Antibody substitutions against a DUF3793 family protein

The target is a DUF3793 family protein from Bacillota: MSREIWEIMRKLRGDEIELQIAFQCAPLITGLKESNLLNIKKQDYQRMKDIFKESELTIYPLGIHAGKITVFLYHRERLEKFFSGESVLALLHEIGYIDTDLKQVLLVFRTHYQQYLKEKKVFPHEMGLLLGYPPEDVKGFIHNQGKNYLYSGYWKVYDRPHEKIRLFQKYEHSREKLIQLLSYGMRIEEIIAICSNTEIWQLVDCDCQYAS

The starting antibody Fv, numbered sequentially along each chain, is: VH: QVQLTESGPGLVAPSQSLSITCTVSGFSLSRYSIHWVRQPPGKGLEWLVVIFGNDNTAYNSALKSRLSISKDNSKSQVFLKMNSLQTDDTAMYYCARGMNLDYWGQGTTLTVSS VL: DIELTQSPATLSVTPGDSVSLSCRASQSISNFLHWYQQKSHESPRLLIKYATTRESGIPSRFSGSGSGTDFTLSINSVETEDFGMYFCQQGYSVVLTFGGGTKLEIK

Predicted structure:
């Protein structure tokens, strides 16, 4: 993240939830990713619902813990398409899913996630697939117990690291741009609207240096 | 449904001041930016000014000394003021929504003539 | 300010022809370039956003391409309703600018 963007973030006095959404969900909002997990203050939940009300993104609450709600925010059609992929289906079956329909997987995942938060015993490996991580990297994580990765960025990479590094640079560029738009005075609803139905960042020639 | 409607005086004498109102419906001015754009007869589009959801503004640098923008969120109205009018300020004046200008009003004509 | 230069100024075509309209920016604007149609006595209408994405309700004969400084609006098989003015606009800067326009007219 550039020094200019860091200075902007430090000086922003806007709605804290809007800054959190822009910072954490920029790849999702700009169409580079299909989903995101977000841990928000319980009091911000209604505001978050209002923010995404007219968008193509769906909020799925996972649970409440210590005054915060964890939500799963996703693009339904894109995530369903991802879940129809042969490699994703094969890995879901290896994890133990019989019904691989997205709604059913989310229902079961919510239970697994809540149990994991409470007991810290069984990590819900379907989380990586729900977050849209490449199935080869999710499989690599499971088989290597999170070790021996080739690169670590937004997730631990086990295959084709150069391709994923370029994607991670696009994620960083999308984050910086959304923070800049907030600094102009735009509200997050307008930012989401202008990104709607757009593959804006997949076509951008990113000359971003690997950040210091 | 999103709608924008401009209203203004129509005819104004040179050196006077202009005040034009954009009334919006179907969205909140506290959440969306509004832009003013003008078009002289037979000519192209000239962007004038924006007011953002948080009340920040940005102006066309060539015109900023004569322009001001304000709004009243509770009335769903945006106000454009322009001082020291001249005949070359004669144009259709539009308001439009958002940075990609996805919704436009029908426009209001300003004629600056003695 | 970022200048946008549209060419040609006028295109005279027969319905059924395919055409390309050019917009060139004075500096890179990535893909933050939008295209508008304006028919006589009407407000501008958004056609293409972010260089390539068709706005909802816009016919598939309209398409956009380009990034950086060079952008093209293409109309495949022009229909009689397509005649009018076409403008490009950059949203890269907080200070927006428009191109000078291209008039599409019947030959």
């Amino acid at each position: 993240m550039s020094r200019e963007i860091w200075e902007i973030m430090r000086k922003l006095r806007g709605d804290e939830i809007e800054l959190q959404i822009a910072f954490q969900c920029a790849p999702l909002i700009t169409g580079l990713k299909e989903s995101n997990l977000l841990n928000i203050k319980k009091q911000d939940y209604q505001r978050m619902k209002d923010i995404f009300k007219e968008s193509e993104l769906t909020i799925y609450p996972l649970g409440i813990h210590a005054g915060k709600i964890t939500v799963f925010l996703y693009h339904r059609e894109r995530l369903e398409k991802f879940f129809s992929g042969e490699s994703v289906l094969a890995l879901l079956h290896e994890i133990g899913y019989i019904d691989t329909d997205l709604k059913q997987v989310l229902l079961v995942f919510r239970t697994h996630y809540q149990q994991y938060l409470k007991e810290k015993k069984v990590f819900p490996h379907e989380m990586g697939l729900l977050l849209g991580y490449p199935p080869e990297d999710v499989k690599g994580f499971i088989h290597n117990q999170g070790k021996n990765y080739l690169y670590s960025g937004y997730w631990k990479v086990y295959d084709r690291p150069h391709e994923k590094i370029r994607l991670f640079q696009k994620y960083e560029h999308s984050r910086e741009k959304l923070i800049q738009l907030l600094s102009y005075g735009m509200r997050i609803e307008e930012i989401i609207a202008i990104c709607s139905n757009t593959e804006i960042w997949q076509l951008v020639d990113c000359d971003c240096q690997y950040a210091s | 449904q999103v709608q924008l409607t401009e209203s203004g005086p129509g005819l104004v004498a040179p050196s006077q001041s202009l005040s034009i109102t954009c009334t919006v419906s179907g969205f909140s001015l506290s959440r969306y930016s509004i832009h003013w754009v003008r078009q002289p007869p037979g000519k192209g589009l000239e962007w004038l000014v924006v007011i953002f959801g948080n009340d920040n503004t940005a102006y066309n640098s060539a015109l900023k000394s004569r322009l001001s923008i304000s709004k009243d969120n509770s009335k769903s109205q945006v106000f454009l003021k322009m001082n020291s009018l001249q005949t070359d300020d004669t144009a259709m004046y539009y308001c439009a929504r958002g940075m990609n200008l996805d919704y436009w009003g029908q426009g209001t004509t300003l004629t600056v003539s003695s | 300010d970022i200048e946008l230069t549209q060419s040609p100024a006028t295109l005279s075509v027969t319905p059924g022809d395919s055409v390309s309209l050019s917009c060139r920016a004075s500096q890179s604007i990535s893909n933050f370039l939008h295209w508008y149609q304006q028919k006589s006595h009407e407000s501008p209408r958004l056609l293409i956003k972010y260089a390539t994405t068709r706005e909802s309700g816009i016919p598939s004969r309209f398409s956009g391409s380009g990034s950086g400084t060079d952008f093209t609006l293409s109309i495949n098989s022009v229909e009689t309703e397509d005649f009018g003015m076409y403008f490009c606009q950059q949203g890269y800067s907080v200070v927006l600018t428009f191109g000078g326009g291209t008039k599409l007219e019947i030959k």

All structures and outcomes here are predicted by computation, and none has been measured.

1. What does heavy-chain R31K + light-chain F32D do? In CDR-H1, R31 forms salt bridges with target E18 and E189 but lies near the positive R47 and R187. In CDR-L1, F32 packs against target K177 and W201. Predicted binding is improved, and both substitutions are kept. K31 retains the E189 bridge, losing the E18 bridge and the closeness to R187, while D32 pairs with K177. Better charge matching is a likely reason, though neither substitution is tested alone.

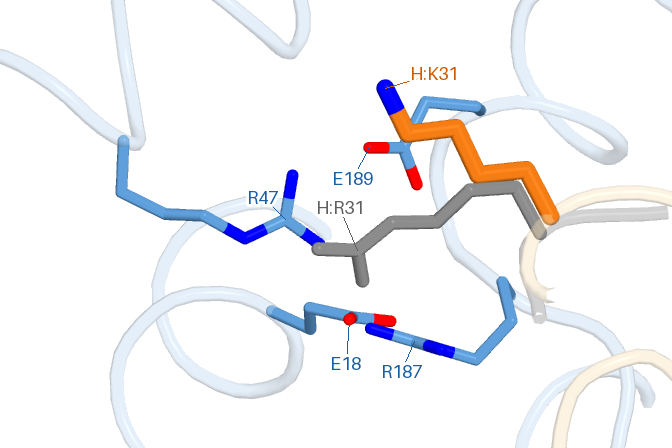
Heavy-chain R31K near target E18, R47, R187 and E189, with the old side chain gray, the new one orange and target residues blue. Each close-up shows one of several predicted models, with close polar atoms joined by dashes; the description keeps to bonds found in a majority of the models.

2. How does heavy-chain G98D + light-chain S30G + Y50H + T52P fare? G98 grazes target E190, S30 hydrogen-bonds to target D205, Y50 brushes target I194, and T52 has no steady partner. Predicted binding is greatly reduced, and the candidate is discarded. No reliable pose emerges, so new contacts cannot be read. Aspartate might repel E190, but any of the four could be responsible.

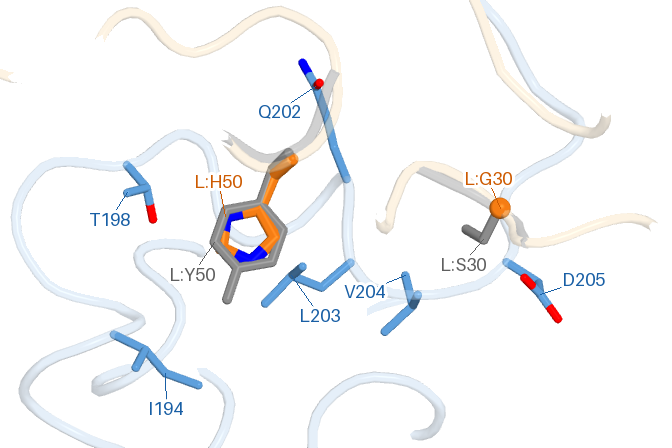
Light-chain S30G + Y50H overlaid on the earlier pose, near target I194 and D205.

3. What follows from heavy-chain G53S + light-chain T52A? G53, in CDR-H2, lightly touches target G185 and R187, while T52 has no lasting contact. The pair sharply reduces predicted binding and leaves the pose uncertain. The CDR-H2 turn may need glycine's small size or backbone freedom, although T52A could contribute.

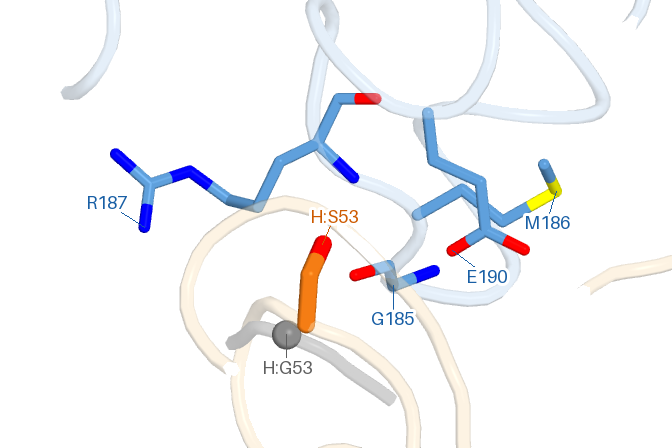
Heavy-chain G53S overlaid on the earlier pose, near target G185, R187 and E190.

4. What is the effect of heavy-chain N100P? This CDR-H3 asparagine only skims target I194. Predicted binding is strongly reduced, with no dependable placement on the target. Proline restricts the backbone and removes its amide hydrogen, which could disturb the neighboring heavy-chain M99 and its hold on target M186 and E190.

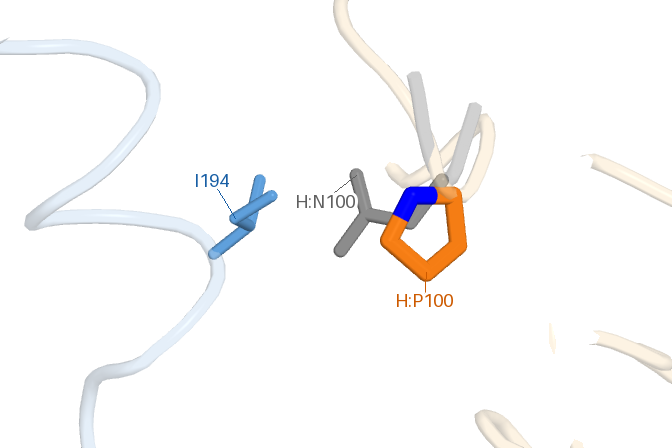
Heavy-chain N100P overlaid on the earlier pose, near target I194.

5. What happens with heavy-chain F52R + light-chain V94L? F52, in CDR-H2, lies against target Y184, G185 and M186, and V94, in CDR-L3, also meets Y184. The candidate shows a large reduction in predicted binding and no settled pose. Both substitutions alter one largely nonpolar patch, which may accommodate a charge or a longer branch poorly.

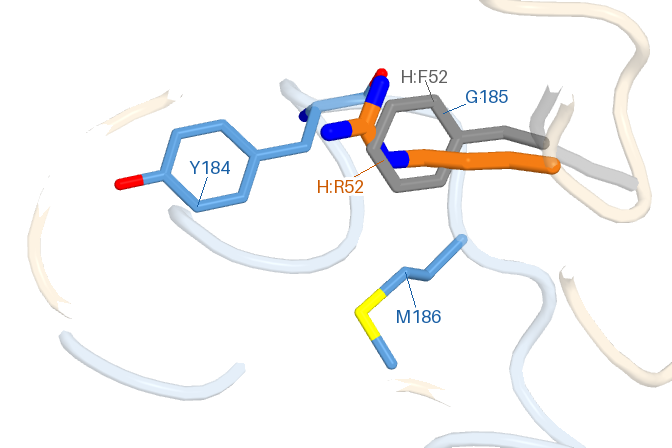
Heavy-chain F52R overlaid on the earlier pose, near target Y184, G185 and M186.

6. Where does heavy-chain G53D + light-chain S30L + T53I + V94I lead? G53 skims target G185 and R187, while S30 bonds to target D205, T53 rests on target T198, and V94 on target Y184. Predicted binding is again much reduced, and the pose is unresolved. The result fits a need for heavy-chain G53, but three accompanying substitutions leave that unproven.

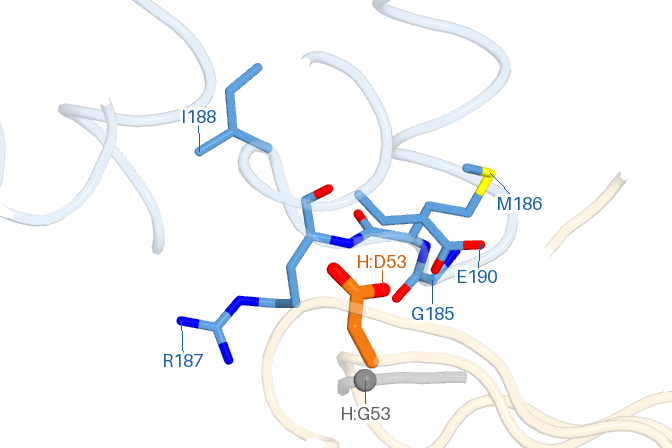
Heavy-chain G53D overlaid on the earlier pose, near target G185, R187 and E190.

7. How does heavy-chain K31Y + F52H + M99Y + light-chain Y50M compare? K31 pairs with target E189, F52 covers target Y184 through M186, and Y50 grazes target I194. M99 packs on target M186 and hydrogen-bonds to E190 through its backbone. Predicted binding is reduced severely, without a credible pose. Giving up a salt bridge while reshaping two packing residues may be too disruptive.

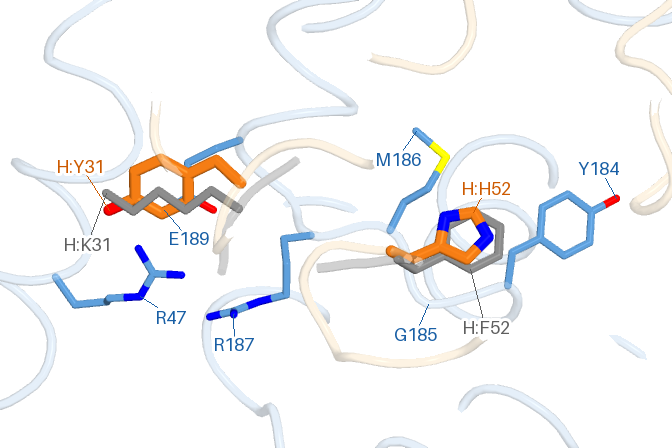
Heavy-chain K31Y + F52H overlaid on the earlier pose, near target Y184, M186 and E189.

8. What does light-chain S30R do alone? This CDR-L1 serine hydrogen-bonds to target D205. The substitution improves predicted binding and joins the best design so far. R30 loses that bond and only brushes target H173, while heavy-chain N100 now packs against target I194. The serine's bond is evidently dispensable. A shift in fit may help, but arginine's own contacts do not explain the gain.

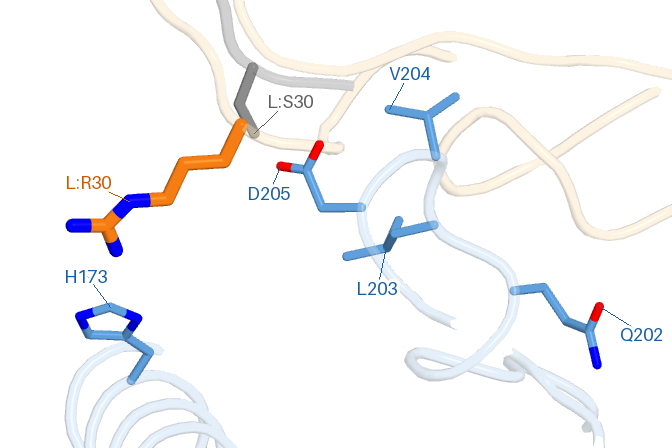
Light-chain S30R near target H173 and D205.

9. What comes of heavy-chain M99L? M99 sets its side chain against target M186 and bonds its backbone to E190. A steep reduction in predicted binding follows, with no trustworthy pose. Leucine is also hydrophobic, so shape probably matters: methionine's flexible, unbranched chain may fit where a branched one cannot.

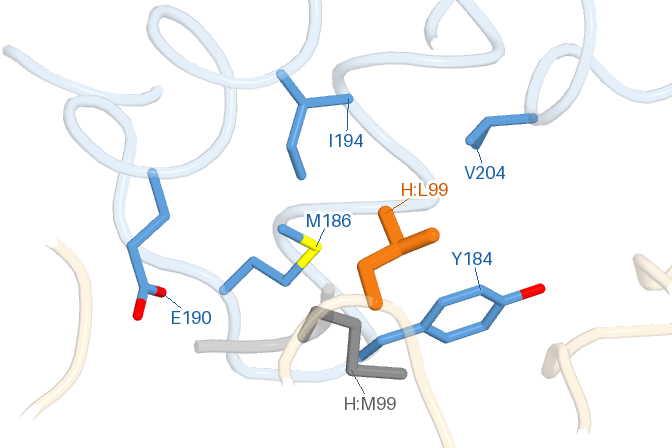
Heavy-chain M99L near target Y184, M186, E190 and I194.

10. What does heavy-chain F52T + G98H + light-chain T53Y + Y92D give? F52 covers target Y184 through M186, and G98 grazes target E190. T53 packs on target T198, while Y92 skims target K177, Q180 and Y184. Predicted binding is heavily reduced, and the antibody finds no clear position. Losing the F52 ring or crowding CDR-H3 could each account for this.

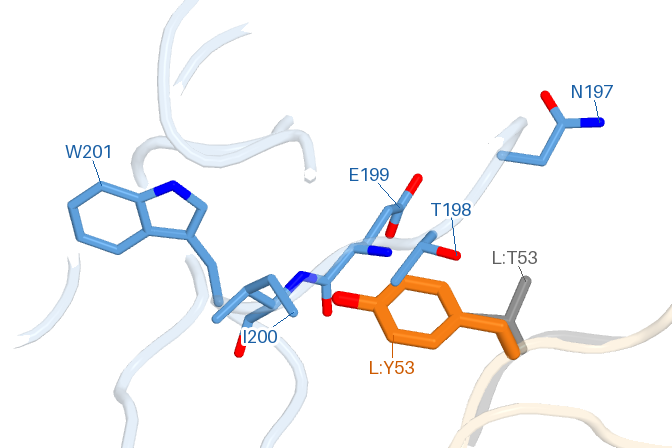
Light-chain T53Y overlaid on the earlier pose, near target N197, T198 and I200.

11. How does heavy-chain G98Y + light-chain R30Y + Y50W + T53L perform? G98, R30 and Y50 lightly touch target E190, H173 and I194, respectively, and T53 rests on target T198. This set greatly reduces predicted binding and yields no firm pose. Every replacement for G98 has been larger and has accompanied a loss, suggesting limited room, though none is isolated.

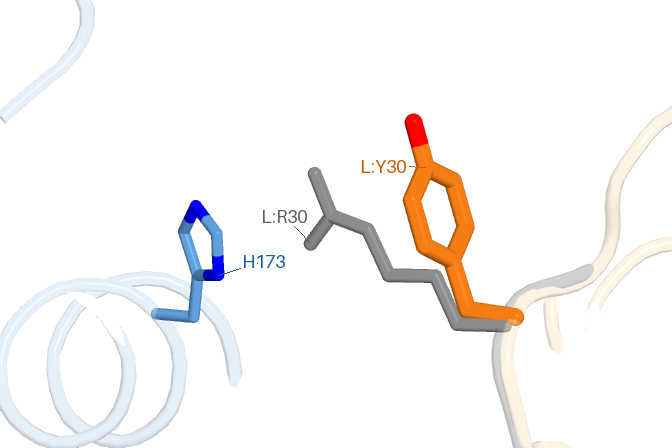
Light-chain R30Y overlaid on the earlier pose, near target H173.

12. What is the result of heavy-chain N100L? In the best design so far, N100 packs against target I194. Predicted binding is sharply reduced, and the pose becomes uncertain. Leucine would ordinarily suit an isoleucine partner, so this contact does not explain the loss.

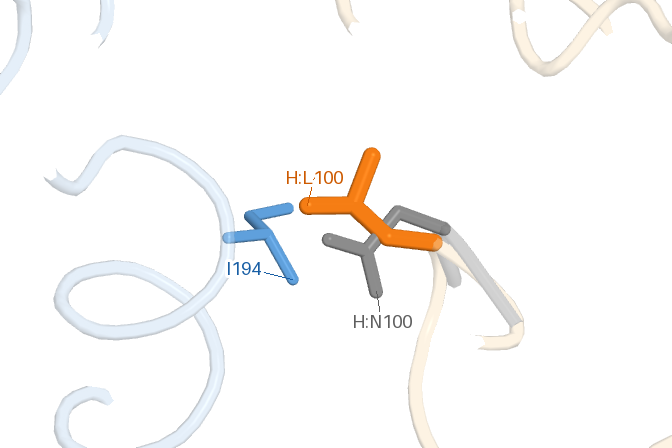
Heavy-chain N100L overlaid on the earlier pose, near target I194.

13. What about heavy-chain F52M + N100H + light-chain R30A + T53I? F52 lies on target Y184 through M186, N100 on target I194, and T53 on target T198, while R30 brushes target H173. With these four, predicted binding is far lower and no pose is dependable. Methionine may be a poor stand-in for a flat ring, but the candidate also gives up the helpful R30.

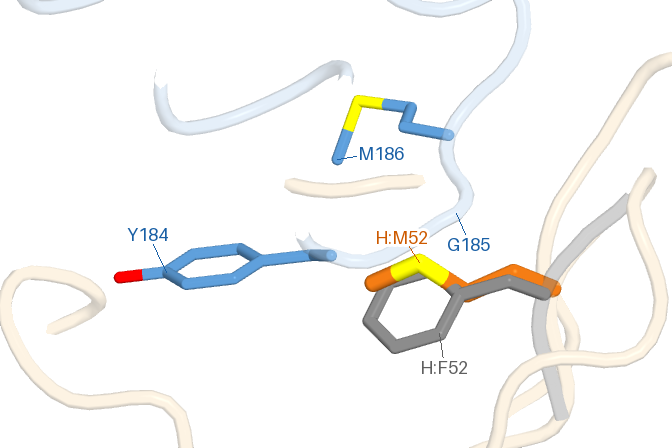
Heavy-chain F52M overlaid on the earlier pose, near target Y184, G185 and M186.

14. What does light-chain T52S + V94M change? T52, in CDR-L2, now grazes target Q202, and V94 packs against target Y184. The reduction in predicted binding is large, leaving no reliable pose. Leucine, isoleucine and methionine at position 94 have all accompanied losses, so compact valine may fit best, although each came with other substitutions.

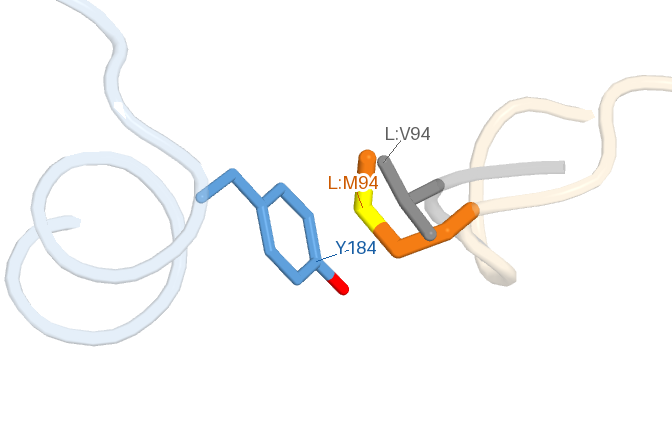
Light-chain V94M overlaid on the earlier pose, near target Y184.

15. How does heavy-chain F52S + N100S + light-chain R30K + D32N turn out? F52 covers target Y184 through M186, N100 meets target I194, R30 skims target H173, and D32 pairs with target K177. Predicted binding is strongly reduced, and the placement is unclear. The serines offer less packing surface and asparagine cannot form a salt bridge, so several losses may add up.

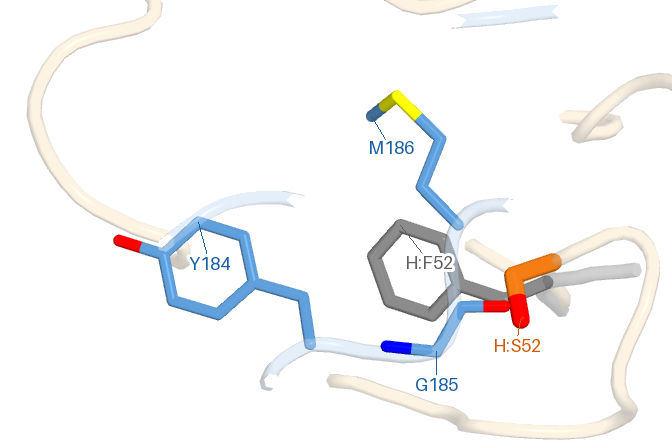
Heavy-chain F52S overlaid on the earlier pose, near target Y184, G185 and M186.

16. What happens with heavy-chain N54R + N100L + light-chain N31D + T52V? N54, in CDR-H2, packs on target G185 and shares a backbone hydrogen bond with it. N100 meets target I194, N31 rests on target L203, and T52 grazes target Q202. Predicted binding is improved, and all four are kept. R54 preserves the G185 bond, adds salt bridges to target D15 and E18, and hydrogen-bonds to the M186 backbone. These gains plausibly outweigh its closeness to the positive target R187 and a lost bond from heavy-chain N56 to target Y184. L100 packs on I194, while D31 and V52 have no steady contacts. No substitution can be credited alone, but N100L, damaging by itself, is tolerated in this combination.

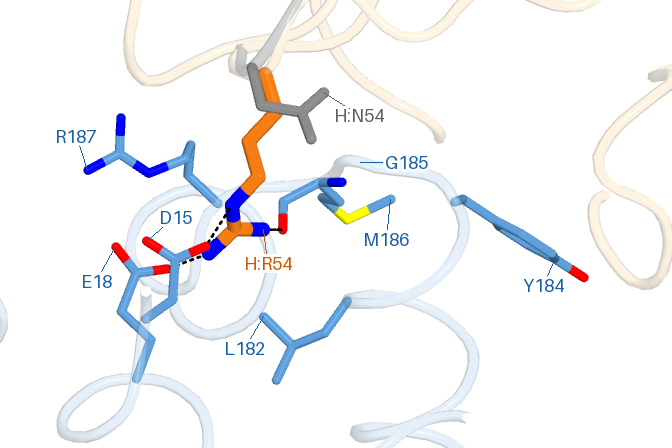
Heavy-chain N54R near target D15, E18, G185, M186 and R187.

Candidate 16 is the best overall, with predicted binding greatly improved over the start and a confidently modelled interface. It carries heavy-chain R31K + N54R + N100L and light-chain S30R + N31D + F32D + T52V.

Its sequence is: VH: QVQLTESGPGLVAPSQSLSITCTVSGFSLSKYSIHWVRQPPGKGLEWLVVIFGRDNTAYNSALKSRLSISKDNSKSQVFLKMNSLQTDDTAMYYCARGMLLDYWGQGTTLTVSS VL: DIELTQSPATLSVTPGDSVSLSCRASQSIRDDLHWYQQKSHESPRLLIKYAVTRESGIPSRFSGSGSGTDFTLSINSVETEDFGMYFCQQGYSVVLTFGGGTKLEIK

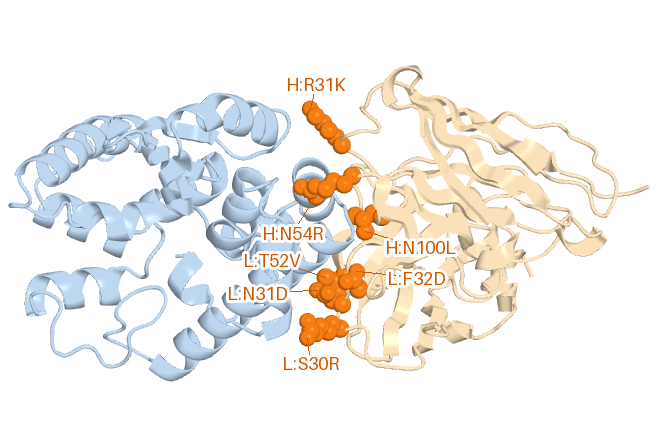
The whole final complex, with the target pale blue, the antibody pale orange and side chains that differ from the start as orange spheres.

The predictions favor a binder that covers target Y184 through M186 with closely fitting nonpolar groups: an aromatic ring at heavy-chain F52, a flexible chain at heavy-chain M99 and a compact branch at light-chain V94. Hydrogen bonds hold the surrounding surface, running from heavy-chain S33 and M99 to target E190, heavy-chain S30 to target R187, and light-chain K49 to the backbone of target I194 and S196.

They also favor complementary charges, with heavy-chain R54 reaching target D15 and E18, and light-chain D32 meeting target K177. Heavy-chain K31 remains against target E189, though its salt bridge is absent from the final model. Light-chain R30 is preferred to serine for unclear reasons.

The clearest substitutions to avoid are heavy-chain M99L and N100P, while leucine at heavy-chain 100 depends on the accompanying substitutions. Replacing heavy-chain F52, G53 or G98, or enlarging light-chain V94, also looks unfavorable, though that evidence comes only from combinations.